The starting design is an 85-residue minibinder modelled against the nascent polypeptide-associated complex protein.

Target sequence: MFPMGGMNPRQMKKLMRQMGIRMEELEGVKEVIIRLENKEIVIKEPVVTVITAQGEKSYQIIGPEEVKPIISISEDDIKLVMEQAGVDYETAKKALEEAEGDLAEAILKLTEG

Starting design: SEEEEEEVEELAEELLRLIKRLMKRNPGEGSRRVIHAAPIPINDYLRLERRAEENGEDDIPEDDLATVGRSLASAKRELREELRQ

Here is the predicted structure of the unmutated complex.
């Protein structure tokens, strides 16, 4: 079953294939995004390897990460900006998005111009 | 060095044998993550060998060899622990 006298790299690869283990690099991956409850991990231009074992796939991702917080803008926040800045819902929402959830910045931006 | 490369090759061989033993045991769902992770350092070693051959060199760079050696040893320890269950 196992070769006598050790295994060279070519024999190792052959045995892995016989065991149903395959590893292939995905080409052309622009980014991988992992969305968590309160943040995103973005890996741009990653090296992605697909591992198939026992008929199931898993993914190895190698690359520099960029962590971005998921900014939650509540309806209450939008209403507060609407009232304080005297603007409609869409305008208030857009200002809050541009201010990354900072109420004071959003209101100031809308009232100072 | 040639001695370090032989040590890493032996680690890769032993790890591959451990993977085969675990897969033959028909392990449960808890072992699935280990089985999918274990081939990674073997593949890394095989890639380093291919790169060295393509460059016309007999040796893998010492830093790369140390890195893959640690990954192989870690995977081997995890596989052994899994086989004990």
């Amino acid at each position: 079953m196992f070769p006598m006298g050790g295994m060279n790299p070519r024999q190792m690869k052959k045995l892995m294939r016989q065991m149903g283990i395959r590893m292939e690099e995905l080409e052309g991956v622009k980014e991988v995004i992992i969305r968590l409850e309160n943040k995103e991990i973005v890996i741009k231009e990653p090296v992605v390897t697909v591992i198939t074992a026992q008929g199931e796939k898993s993914y190895q991702i190698i690359g520099p990460e960029e962590v971005k917080p998921i900014i939650s803008i509540s309806e209450d926040d939008i209403k507060l900006v609407m009232e304080q800045a005297g603007v409609d819902y869409e305008t208030a929402k857009k200002a809050l998005e541009e201010a990354e959830g900072d109420l004071a910045e959003a209101i100031l931006k809308l009232t100072e111009g | 060095s040639e001695e370090e490369e032989e040590e890493v090759e032996e680690l890769a061989e032993e790890l591959l044998r451990l993977i085969k033993r675990l897969m033959k045991r028909n392990p449960g769902e808890g072992s699935r993550r280990v089985i999918h992770a274990a081939p990674i350092p073997i593949n890394d070693y095989l890639r380093l060998e291919r790169r060295a051959e393509e460059n016309g060199e007999d040796d893998i760079p010492e830093d790369d060899l140390a890195t893959v050696g640690r990954s192989l040893a870690s995977a081997k320890r995890e596989l052994r622990e899994e086989l004990r269950q």

Every verdict on binding here rests on computed structures and outcomes, not on experiments.

Two binder helices form the interface. The first lays A12, L16, I19, K20 and M23 along a methionine-rich stretch of the target, mainly the helix bearing M12, L15, M16 and M19. Binder E13 hydrogen-bonds to the backbone of target M7 in the preceding loop.

The second helix spans two target surfaces. Binder R32, H36, I40 and R47 face the strands, while I42, Y45, L46 and E49 meet the target helix. Each mutant is made from the best design so far, and its mutations are kept only if it improves on that design.

## Positions 17, 32 and 42

Does the R17L, R32K, I42L mutant outperform the starting design at binding? No, it is predicted to do far worse, with no reliable bound arrangement.

Originally, binder R17 grazes target F2, R32 forms a salt bridge with target E56, and I42 rests against target M16. Lysine keeps the charge and leucine the bulk of isoleucine, but their shapes differ. The contacts cannot single out a cause.

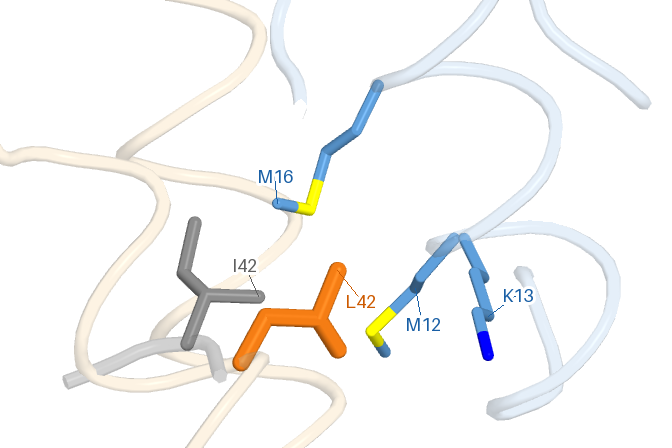
Binder I42L, overlaid on the earlier pose near target M12, K13 and M16, with the old side chain gray, the new one orange and target residues blue. Dashes in these pictures mark polar contacts in a single prediction; the description keeps to bonds found in a majority of the models.

## Position 19

Does I19P leave binding affinity intact? No, predicted affinity drops sharply, and the model cannot place the binder with confidence.

Binder I19 makes a hydrophobic contact with target M19 from within the first helix. Proline lacks the backbone NH needed for helical hydrogen bonding, so it probably distorts the helix as well as changing that contact.

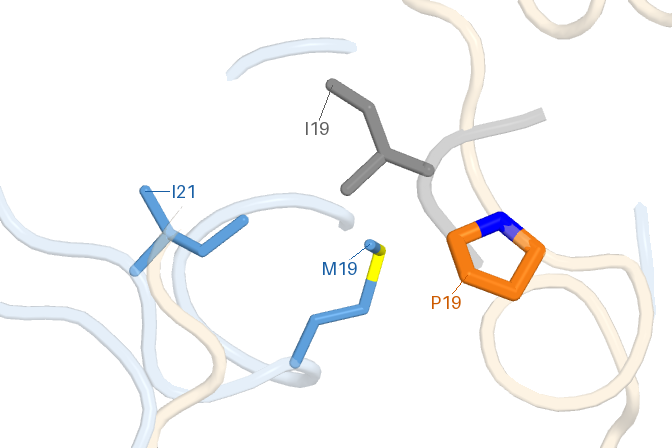
Binder I19P, overlaid on the earlier pose beside target M19 and I21.

## Positions 13, 20 and 32

Could E13L, K20R and R32P weaken the interaction? Yes, the prediction is weaker binding.

Binder L13 still touches target M7 but loses glutamate's backbone hydrogen bond, although binder E9 picks one up. R20 keeps the contact with target M19. P32 gives up the salt bridge to target E56, and nearby binder H36 loses its hydrogen bond to target A53. A loosened grip on the strands is one plausible cause.

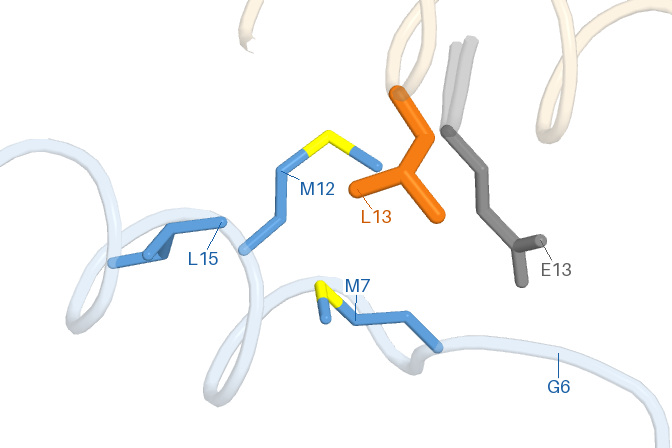
Binder E13L beside target G6, M7, M12 and L15.

## Positions 17, 35 and 47

Does the R17I, I35K, R47K mutant bind better than the best design so far? No, it falls far behind in the prediction and finds no dependable pose.

Besides replacing the peripheral R17, it puts a charge where binder I35 leans on target Q54, and shortens binder R47, which hydrogen-bonds to target T49. Either change could disturb the strand contacts, but neither is tested alone.

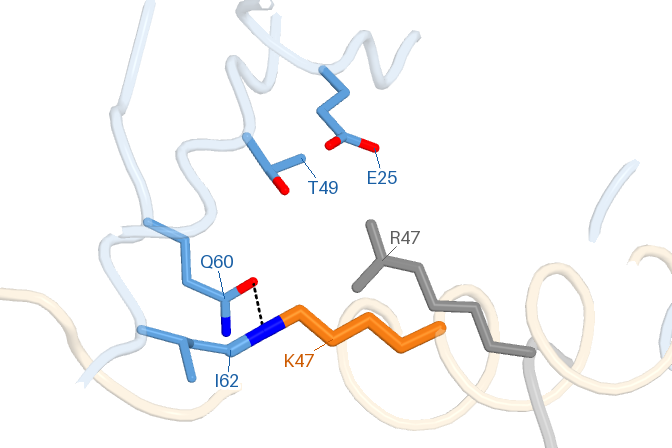
Binder R47K near target E25, T49, Q60 and I62.

## Positions 13, 16 and 46

Does affinity survive E13D, L16A and L46V intact? No, computed affinity drops.

All three side chains shrink. Binder D13 retains only target G6, losing the hydrogen bond to M7. Where L16 nestles among target M12, L15 and M16, alanine just brushes L15 and M19. V46 keeps target P9 but lets go of M12 and K13. Thinner coverage of this greasy surface likely explains the loss.

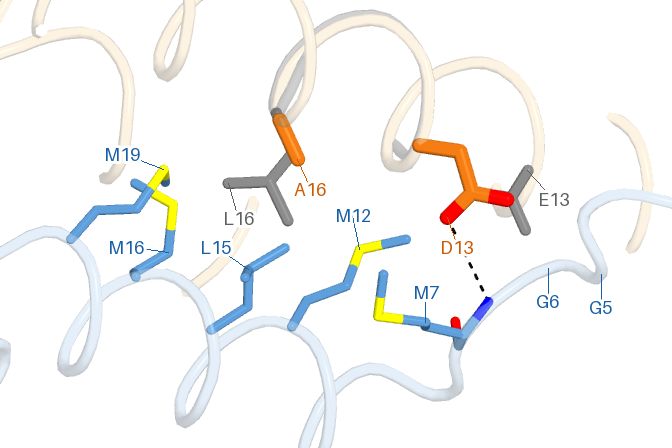
Binder E13D and L16A facing target G6, M7, M12, L15, M16 and M19.

## Position 45

Could Y45K weaken the interaction? Yes, it is expected to weaken it greatly, and no convincing complex emerges.

Binder Y45 lies against target M12. Aromatic rings pair well with methionine's polarizable sulfur, and a flexible, charged lysine is probably a poor substitute for that broad face.

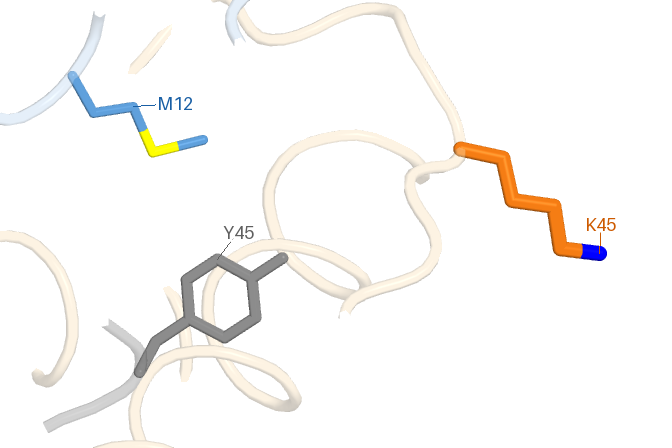
Binder Y45K, overlaid on the earlier pose next to target M12.

## Positions 16, 20 and 36

Do L16W, K20V and H36D together outperform the best design so far? No, modelled binding is far poorer, with the binder's placement uncertain.

Tryptophan may crowd the space binder L16 fills, and valine has less reach than K20 toward target M19. Aspartate replaces binder H36, which hydrogen-bonds to target S58 and the A53 backbone, and brings negative charge near target E56. Any of these could contribute.

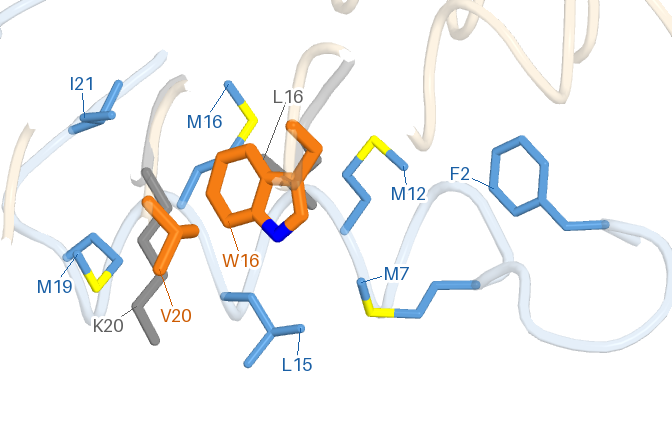
Binder L16W and K20V near target M7, M12, L15, M16 and M19.

## Positions 20, 36 and 45

Do K20W, H36D and Y45R leave affinity intact? No, predicted affinity falls steeply, and the model settles on no trustworthy pose.

A bulky ring replaces binder K20 beside target M19, the histidine facing the strands is again removed, and a positive charge again replaces the ring on target M12. The last two changes echo earlier large losses, though their shares cannot be separated.

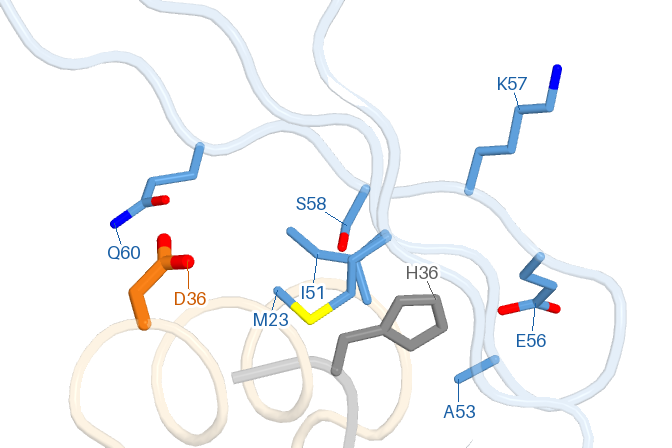
Binder H36D, overlaid on the earlier pose near target A53, E56, K57 and S58.

## Positions 16, 35 and 46

Could L16N, I35L and L46V weaken the interaction? Yes, the model expects them to.

Binder N16 only skims the target methionines and L15, as might be expected of a polar amide on a hydrophobic patch. L35 still meets target Q54, while V46 touches target P9, R10 and K13 but not M12. New hydrogen bonds form elsewhere, yet binder I19 and M23 both lose target M19, suggesting a less snug first helix.

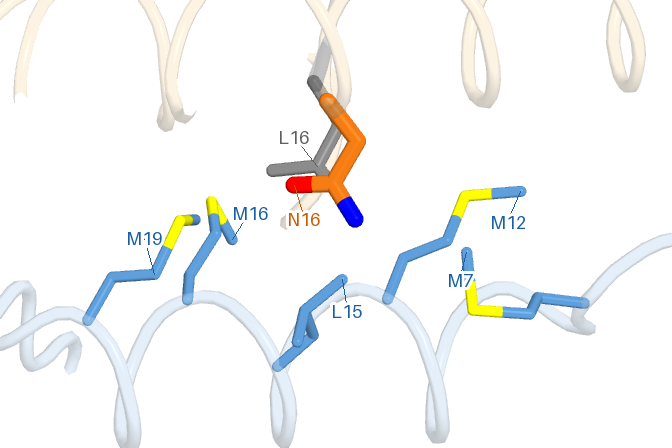
Binder L16N among target M7, M12, L15, M16 and M19.

## Positions 16, 17 and 23

Does the L16D, R17E, M23Y mutant outperform the best design so far? No, it is computed to bind far worse, without a credible docking.

Aspartate at binder position 16 would be costly to bury against target M12, L15 and M16. That is a reasonable suspect, but the charge at 17 also reverses, and a rigid ring replaces binder M23 against target M19 and I21.

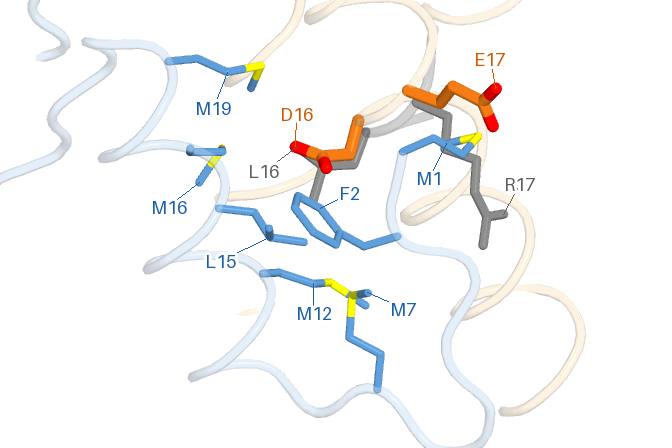
Binder L16D and R17E near target F2, M7, M12, L15 and M16.

## Positions 17, 45 and 49

Is affinity preserved with R17K, Y45D and E49Q? No, a large drop is predicted, and the bound position is unresolved.

The changes at binder R17, near target F2, and E49, against target P9, are chemically modest. Y45D puts a small acid where a ring covers target M12. Together with Y45K, this suggests that charge of either sign is unwelcome there, although Y45D is not isolated.

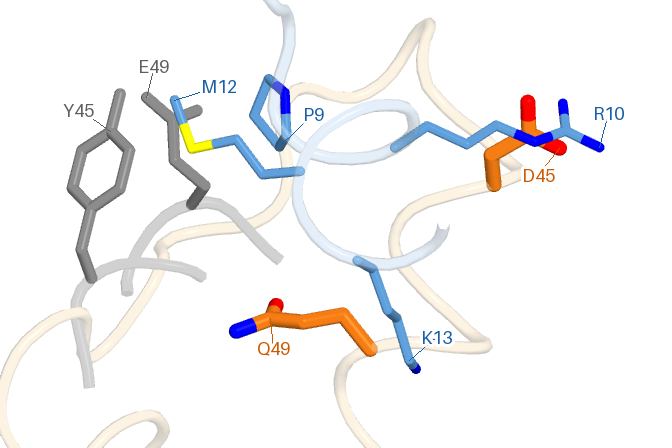
Binder E49Q and Y45D, overlaid on the earlier pose near target P9, R10, M12 and K13.

## Positions 13, 32 and 40

Could E13S, R32K and I40A weaken the interaction? Unlikely; they are predicted to strengthen it.

Binder S13 keeps the hydrogen bond to the target M7 backbone with a smaller side chain. K32 loses the salt bridge to target E56 and only grazes Q54. A40 gives up target I51, but its backbone hydrogen-bonds to target Q60. Binder P39 now reaches target I51, and N43 bonds to target T49.

Less bulk may let the second helix settle against the strands, though no single mutation can take the credit. All three carry forward in the new best design so far.

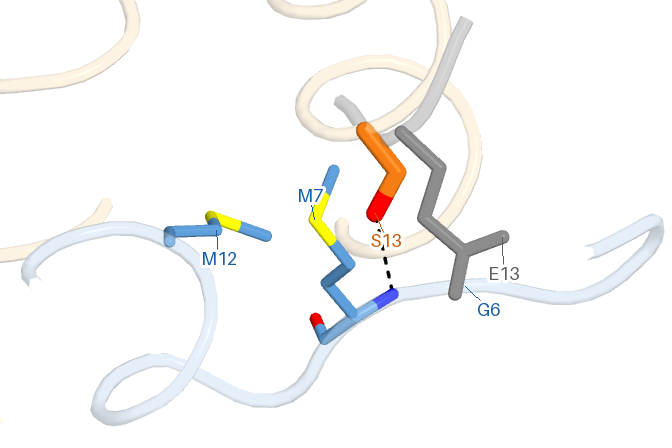
Binder E13S beside target G6, M7 and M12.

## Positions 13, 17 and 43

Does adding S13Y, R17F and N43S improve binding further? No, this mutant underperforms in the prediction.

Binder Y13 spreads over target M7, M12 and L15 but forfeits the backbone hydrogen bond, and F17 finds no lasting partner. S43 keeps asparagine's bond to target Q60 but not to T49, while binder R47 loses a salt bridge with target E25. The added hydrophobic contact apparently fails to repay these losses.

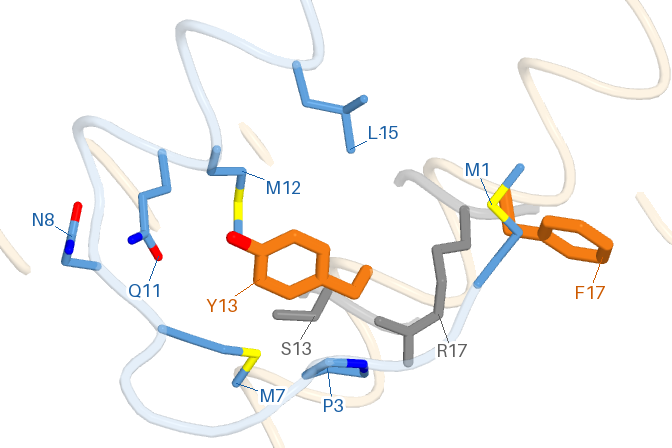
Binder S13Y and R17F near target P3, M7, M12 and L15.

## Position 46

Does L46V alone leave affinity intact? No, modelled affinity drops heavily, and no reliable complex forms.

Binder L46 sits against target P9 and K13. Valine is shorter and less comfortable in a helix, which may matter here. Both earlier mutants containing it also lose ground, but retain a pose; the contacts do not explain why this loss is larger.

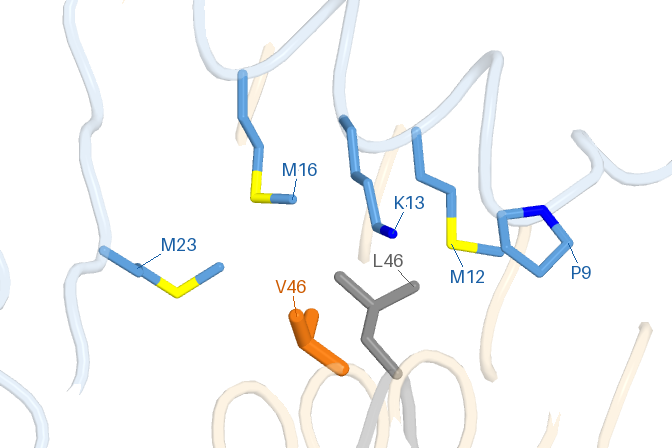
Binder L46V, overlaid on the earlier pose near target P9, M12 and K13.

## Position 17

Could R17I on its own weaken the interaction? Unlikely; predicted binding stays about the same.

Binder R17 lightly touches target G5 and M7, and isoleucine sits more firmly against M7 without a clear benefit. This edge position appears tolerant, hinting that the earlier R17I mutant suffers from its other mutations, though its background differs. Arginine stays.

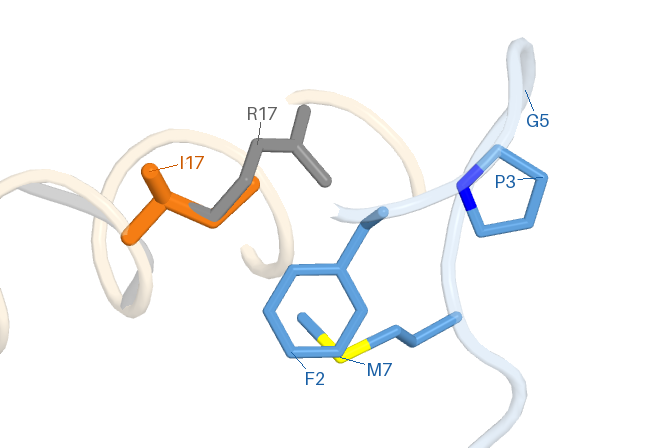
Binder R17I near target F2, P3, G5 and M7.

## Position 39

Does the P39L mutant outperform the best design so far? Yes, it is predicted to bind better.

Binder P39 touches target I21 and I51. Leucine keeps both and adds target M23, while binder P27 and K32 gain contact with target Q54. Binder H36 loses target E56, I42 loses target M16, and E29 comes near the like-charged E56. Fuller hydrophobic packing, perhaps with a more regular helix, probably outweighs these costs. P39L is kept.

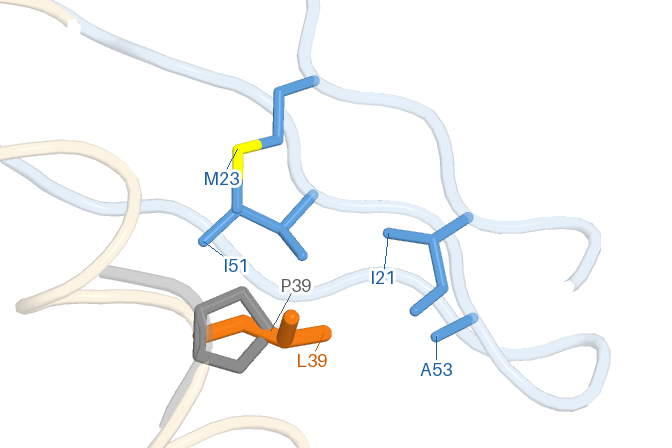
Binder P39L beside target I21, M23, I51 and A53.

## What the target wants

The best design overall carries E13S, R32K, P39L and I40A. Its predicted binding is far better than the starting design's, with a confidently modelled interface in which binder K32 forms a salt bridge with target E56.

Final design: SEEEEEEVEELASELLRLIKRLMKRNPGEGSKRVIHAALAPINDYLRLERRAEENGEDDIPEDDLATVGRSLASAKRELREELRQ

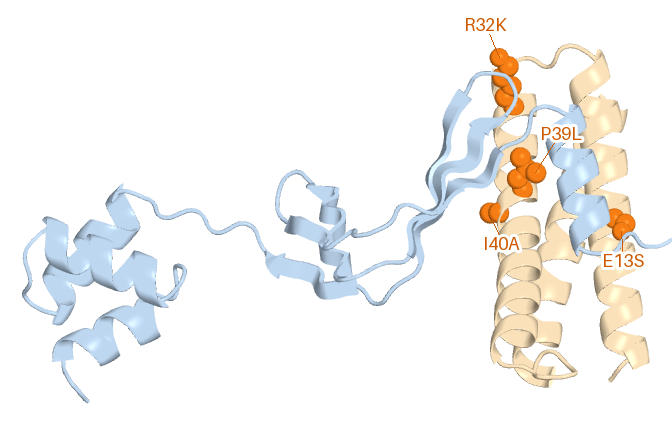
The final complex, with the target pale blue, the binder pale orange and side chains that differ from the start as orange spheres.

The predictions favor hydrophobic coverage of the target helix and the neighboring strands. Single mutations give the clearest evidence: binder I19 against target M19, aromatic Y45 against M12, L46 against P9 and K13, and L39 against I21, M23 and I51. Combined mutants also support leucine at binder position 16, among the target's methionines.

Around that core, the favored design uses precise polar contacts. Binder S13 bonds to the target M7 backbone, H36 to A53 and S58, and N43 to T49 and Q60. A small A40 presents its backbone to target Q60, and binder R47 and R50 pair with target E25. These preferences are less certain, because none is tested alone. Binder position 17 accepts either arginine or isoleucine.

The predictions argue against proline at binder position 19, charge at 45 and valine at 46. More tentatively, they disfavor small, polar or oversized residues at 16, aspartate at 36, and changes at 13 that lose the hydrogen bond to the target backbone.